# Design review: a nanobody against Regulator of ribonuclease activity B

The target, Regulator of ribonuclease activity B from Humibacillus xanthopallidus (possibly one domain of it): MDAEHLLVFPDREAAELVAEQLEAAGLEGVRVVREALAGEDDSEAHEWAVHVRTPDEPAYAVEFLAIAERHDGWYDPHPHG

The starting nanobody: QVQLQESGGGLVQAGGSLRLSCAASGGTSSIFAMAWFRQAPGKAREFAAGIDWSDGSTDYEDSVKGRFTISRDNAKNTMYLQMNSLKPEDTAVYYCAANVFSLEFMMTNPNIKIYWGKGTQVTVSS

The site is mostly helical. The binder's CDR1 lies against target Gln21 and Arg70, while CDR3 spans Gln21 to Ala25 on one side and Ala59 to Ile67 on the other. Numbering runs sequentially along each chain and follows no antibody scheme. All structures and binding outcomes here are computed, not measured. Each trial modifies the best design so far, called the template.

## 1. D52Y

Binder Asp52, in CDR2, has no steady contact with the target. The predicted effect of D52Y on binding is roughly neutral, and the template stays. Tyr52 finds no partner either, although the backbone of binder Val100 gains a hydrogen bond to target Arg70.

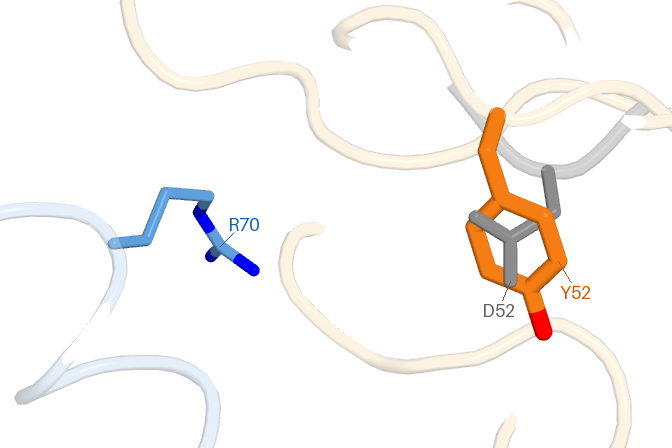
D52Y and target Arg70, with the old side chain in gray, the new one in orange and the target in blue. The close-ups each come from a single predicted structure, whose polar contacts are dashed; the description keeps to bonds found in a majority of the models.

## 2. I112Y

Binder Ile112, in CDR3, rests against target Tyr60. The computed binding call for I112Y is a loss. The variant cannot be placed reliably; the larger ring may fit poorly beside Tyr60.

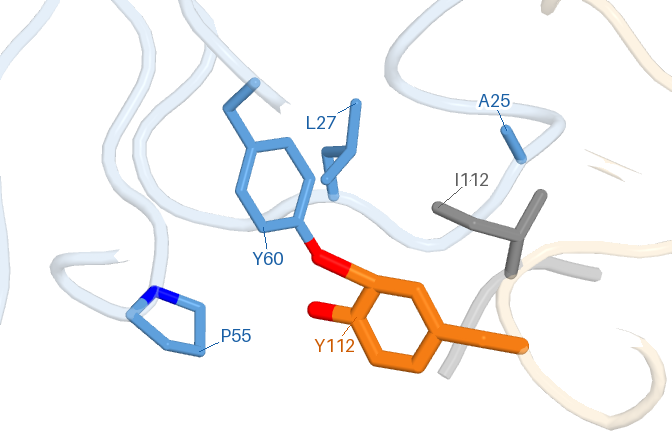
I112Y with target Ala25, Leu27, Pro55 and Tyr60.

## 3. S30T, F32Q, F101H, I112Y

Binder Ser30 touches target Gln21, Phe32 meets Arg70, Phe101 lies against Glu63, Phe64 and Ile67, and Ile112 meets Tyr60. Together, the four changes are computed to weaken binding. No dependable pose emerges. Since I112Y is unfavorable alone, this says little about the other three.

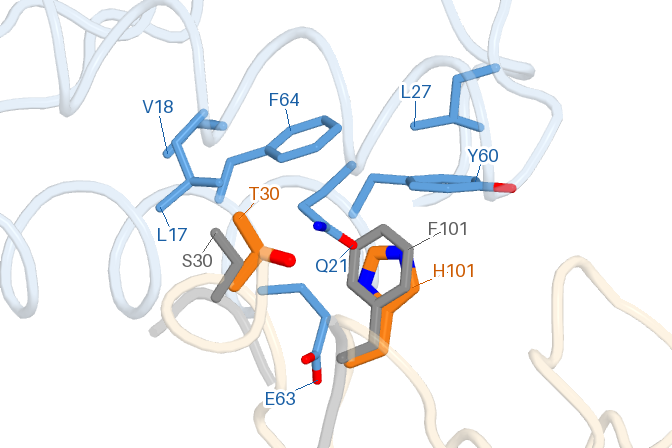
F101H and S30T laid onto the template's pose, with target Gln21, Glu63 and Phe64.

## 4. K113Y

Binder Lys113, in CDR3, sits against target Ala25, and their backbones share a hydrogen bond. With K113Y, the binder is predicted to end up binding worse. Its placement is uncertain. Tyrosine could make the same backbone bond, so its bulk may be the difficulty.

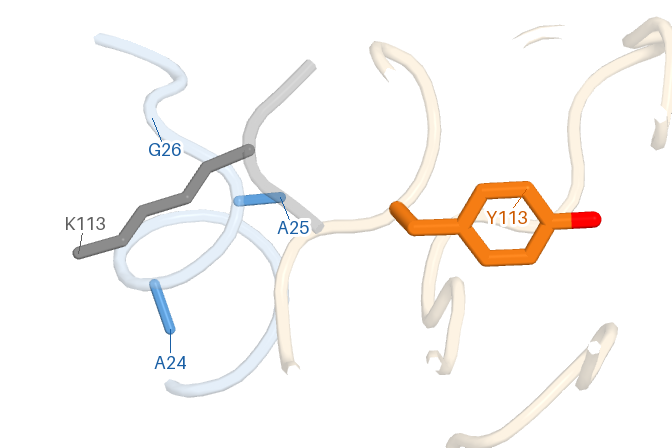
K113Y laid onto the template's pose, with target Ala24, Ala25 and Gly26.

## 5. F101Y

Binder Phe101, in CDR3, nestles among target Glu63, Phe64 and Ile67. F101Y has an unfavorable predicted effect on binding. There is no reliable structure to inspect, but burying a hydroxyl in a largely nonpolar patch is plausibly costly.

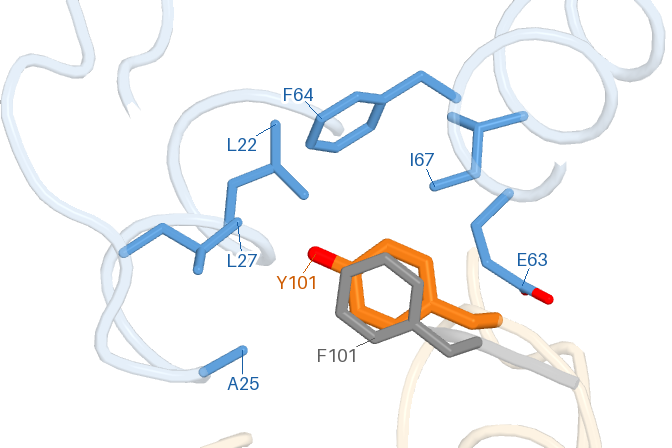
F101Y laid onto the template's pose, with target Leu27, Glu63, Phe64 and Ile67.

## 6. F32W

Binder Phe32, in CDR1, leans on target Arg70. For F32W, the modelled binding call is essentially no change, so the template keeps phenylalanine. Trp32 meets the same arginine, and its extra surface apparently adds nothing.

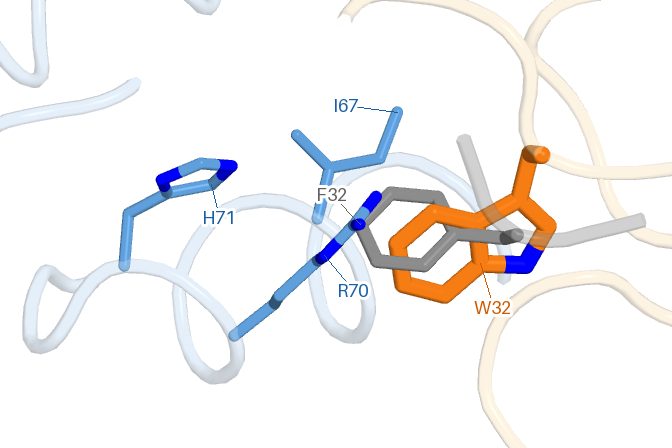
F32W with target Ile67, Arg70 and His71.

## 7. V100I

Binder Val100, in CDR3, contacts target Gln21. The computation for V100I gives far tighter binding, and this variant becomes the template.

Ile100 keeps Gln21 and also reaches target Val18, Leu22 and Ile67, while binder Phe101 gains target Ala25 and Leu27. The added carbon probably fills a hydrophobic space between the helices, outweighing the lost contacts of binder Ser30 with Gln21 and binder Ile112 with Tyr60.

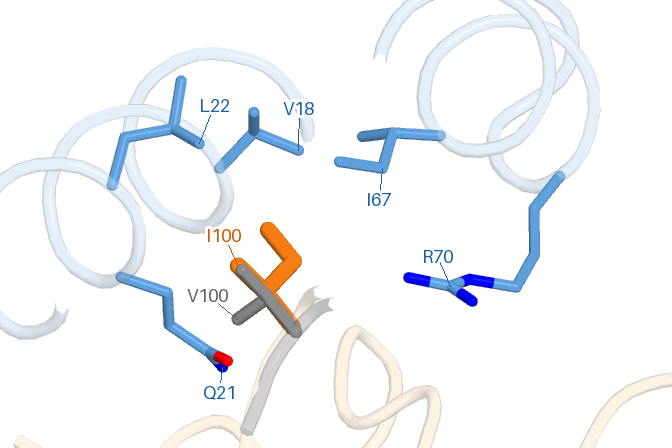
V100I with target Val18, Gln21, Leu22 and Ile67.

## 8. F32A

Binder Phe32 still lies against target Arg70. With F32A, the binder is expected to bind better, and the change joins V100I in the template. Ala32 only grazes Arg70, while binder Ser30 regains target Gln21. Removing the ring may let CDR1 settle more comfortably.

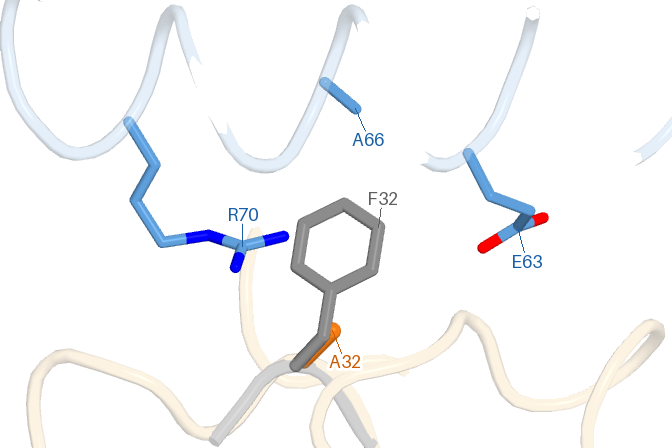
F32A with target Glu63, Ala66 and Arg70.

## 9. F101I

Binder Phe101 now touches target Leu22, Ala25, Leu27, Glu63, Phe64 and Ile67. The modelled effect of F101I is strongly unfavorable for binding. No trustworthy pose results. Hydrophobicity alone seems insufficient, as isoleucine lacks the ring's reach and flat face.

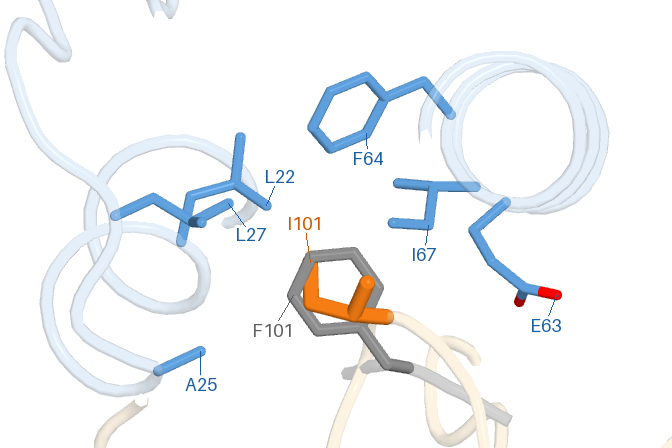
F101I with target Leu22, Leu27, Phe64 and Ile67.

## 10. G27D

Binder Gly27, in CDR1, just brushes target Leu17. The predicted binding call for G27D is a loss. Asp27 packs against Leu17 but sits close to target Glu20, where like charges may repel. Binder Ser30, Ile100 and Phe101 lose target Leu17, Val18 and Leu22 respectively, though the binder gains contacts with target Arg70 and Gly26.

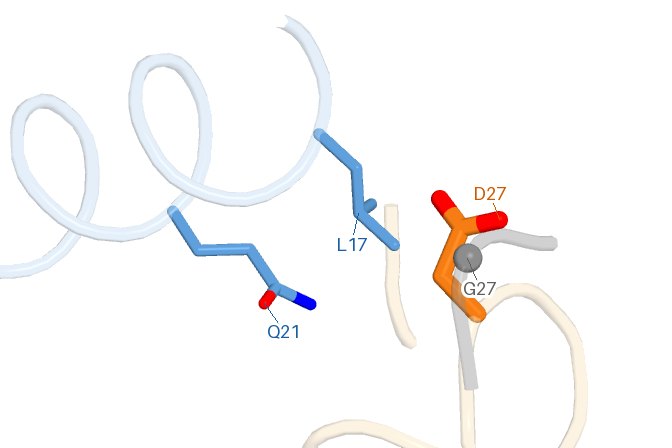
G27D with target Leu17 and Gln21.

## 11. G27I

The same glycine, at the edge of target Leu17, now takes a nonpolar side chain. Weaker binding is computed for G27I. Ile27 rests on Leu17 and binder Asn109 gains a hydrogen bond to target Tyr60, but the contacts lost with aspartate disappear again. Charge cannot explain both results, so the loop may need glycine's small size or flexibility.

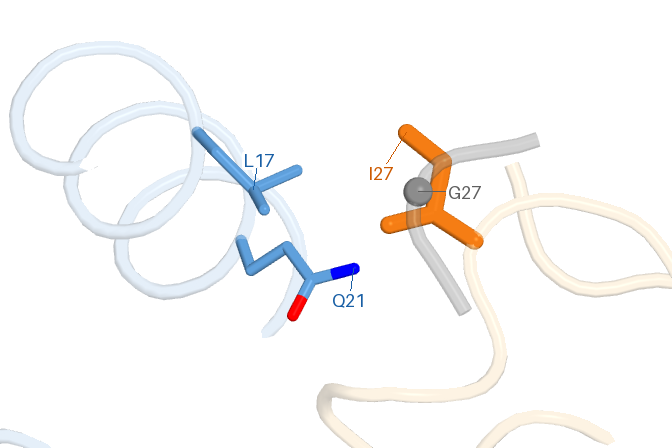
G27I with target Leu17 and Gln21.

## 12. S29T, F105H, N109G, K113R

Binder Ser29 skims target Leu17, Arg70 and His71, and Phe105 covers Ala59, Tyr60 and Glu63. Binder Asn109 hydrogen-bonds to target Glu57, and Lys113 to Ala25. With these four changes, the modelled binder ends up binding far worse. Its pose is unresolved. A more polar ring at 105 or removal of the Asn109 side chain could be responsible, but neither is tested alone.

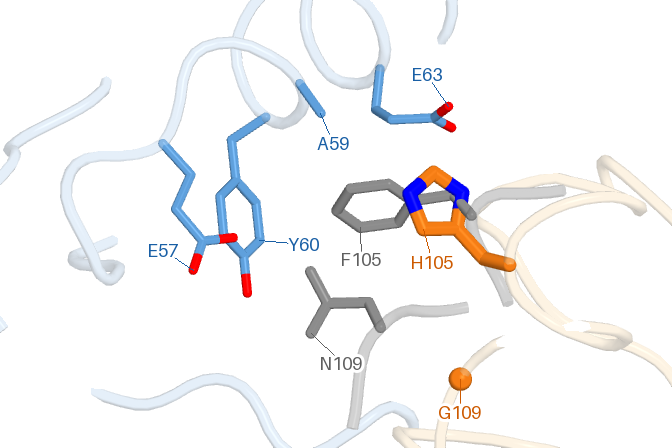
F105H and N109G laid onto the template's pose, with target Glu57, Ala59, Tyr60 and Glu63.

## 13. S30G, A32F, I100V, T108S

Binder Ser30 contacts target Leu17 and Gln21, Ala32 grazes Arg70, Ile100 sits between the helices, and Thr108 has no steady partner. The combined effect is predicted to be very unfavorable for binding.

Val100 keeps Gln21 and gains a backbone bond to Arg70, but loses target Val18, Leu22 and Ile67. Binder Phe101 loses Leu27, and the other new residues touch little or nothing. Undoing both earlier gains is the likely cause.

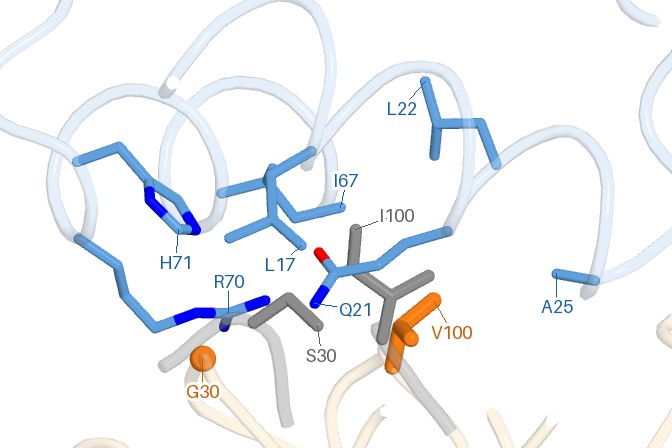
I100V and S30G with target Leu17, Gln21, Leu22, Ile67 and Arg70.

## 14. S29D, S30G, S102L, K113R

Binder Ser29 and Ser30 lie by target Leu17, Lys113 pairs with Ala25, and Ser102 hydrogen-bonds to Glu63 through both backbone and side chain. The computed binding call for this set is a large loss.

Leu102 keeps the backbone bond but has no hydroxyl for the carboxylate. Binder Phe101 loses target Leu27 and Phe64, and Ile100 loses Val18. These losses may outweigh new backbone bonds to target Gln21 and Arg70, though no change is isolated. Binder Arg113 preserves the Ala25 contacts.

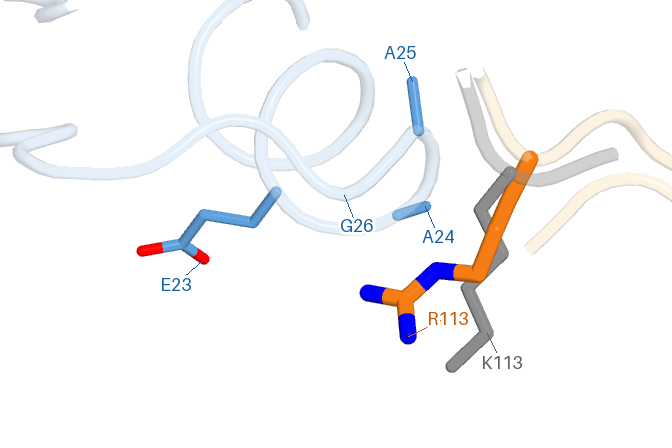
K113R with target Glu23, Ala24, Ala25 and Gly26.

## 15. S29G, N99Q, I100L, S102P

Binder Ser29 and Asn99 touch the target lightly, Ile100 reaches between its helices, and Ser102 bonds to its Glu63. Much weaker binding is computed for the combination.

The pose shifts: Leu100 moves onto target Ala24 and Ala25, Pro102 meets Glu63 without hydrogen bonds, and Gly29 and Gln99 make no steady contact. Proline's lack of a hydrogen-bond donor and leucine's different branching may both contribute.

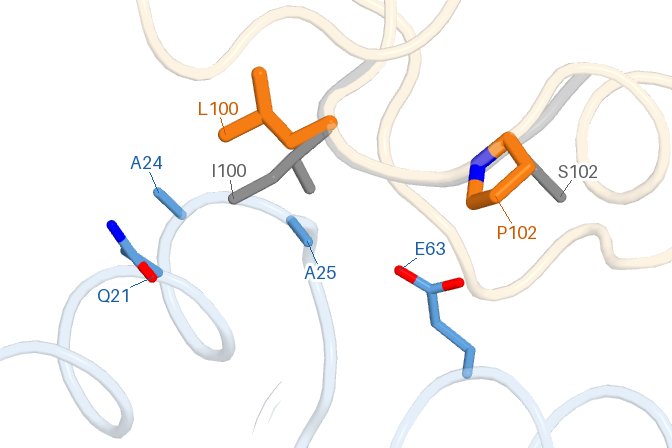
I100L and S102P, with the old binder laid onto the new pose beside target Gln21, Ala24, Ala25 and Glu63.

## 16. A32V

Binder Ala32 makes only glancing contact with target Arg70. As for A32V, the binder is predicted to bind far worse. Val32 has no steady target contact. The contacts do not explain so large a drop, and neither does size, since the bigger phenylalanine costs less.

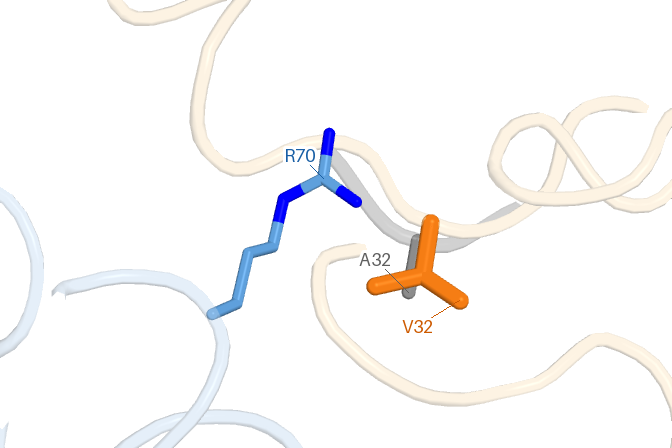
A32V with target Arg70.

## 17. F101G

This change removes the ring of binder Phe101, which bridges target Leu22, Ala25 and Leu27 to Glu63, Phe64 and Ile67. Its expected effect on binding is strongly unfavorable. The variant has no well-defined placement, and glycine presumably leaves the patch unfilled and the loop looser.

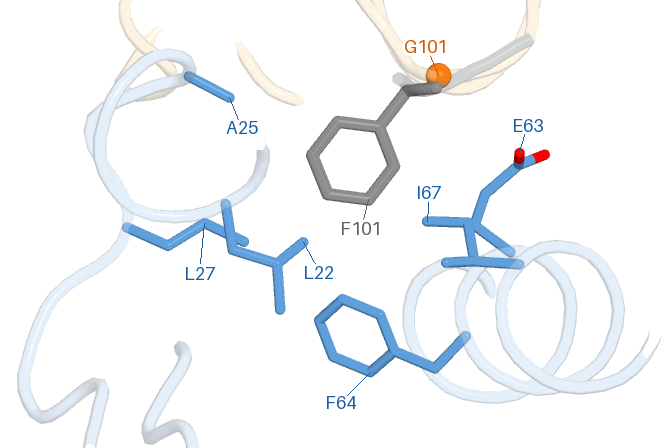
F101G with target Leu22, Leu27, Phe64 and Ile67.

## 18. S30G, N99S, N111E, I114L

Binder Ser30 contacts target Leu17 and Gln21, Asn99 brushes Ala25, and Asn111 skims Ala25, Gly26, Pro55 and Tyr60. Binder Ile114 has no steady partner. The predicted binding call is a gain, and all four changes enter the template.

The backbones of binder Gly30 and Ile100 now hydrogen-bond to target Arg70, and Lys113 gains Gly26. Ile100 loses target Val18, and Phe101 loses Leu22 and Ala25. Binder Ser99, Glu111 and Leu114 touch little or nothing. Better backbone placement may explain the gain, but no single change earns the credit, and S30G also appears in two much poorer variants.

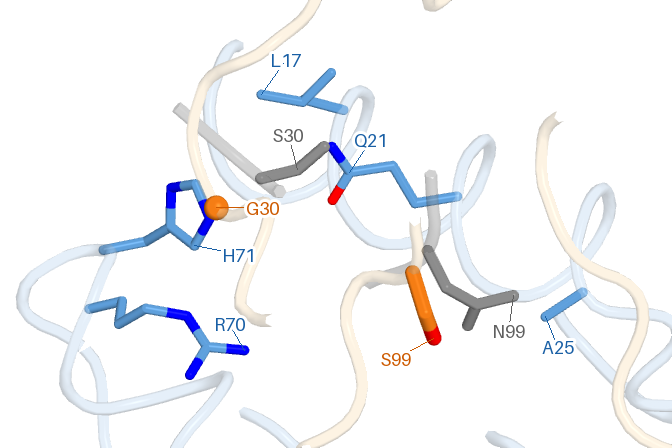
S30G and N99S with target Leu17, Gln21, Ala25 and Arg70.

## The final design and what the target wants

The best design carries S30G, F32A, N99S, V100I, N111E and I114L. It has a confidently modelled interface and is predicted to bind far better than the start.

Its sequence: QVQLQESGGGLVQAGGSLRLSCAASGGTSGIAAMAWFRQAPGKAREFAAGIDWSDGSTDYEDSVKGRFTISRDNAKNTMYLQMNSLKPEDTAVYYCAASIFSLEFMMTNPEIKLYWGKGTQVTVSS

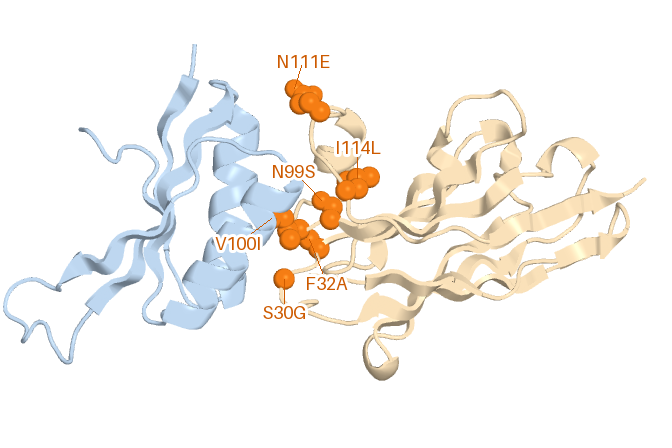
The final complex, with the target in pale blue, the binder in pale orange and side chains that differ from the start as orange spheres.

The predictions favor a CDR3 that fits closely into the hydrophobic surface between the target's helices. Isoleucine at binder position 100 reaches target Leu22 and Ile67. Phenylalanine at 101 covers target Leu27, Phe64 and Ile67, and is preferred over tyrosine, isoleucine and glycine.

Around this core, binder Ser102 donates hydrogen bonds to target Glu63, Phe105 and Ile112 supply nonpolar surface for Tyr60, and Lys113 pairs its backbone with Ala25. The evidence for Ser102 and Phe105 is less direct, because they change only in combinations. In CDR1, the predictions favor glycine at 27 and specifically alanine at 32, with glycine at 30 acceptable in the final combination.

They disfavor tyrosine at 112 or 113, valine at 32, and either an acidic or a branched nonpolar side chain at 27, even though both add contact with target Leu17.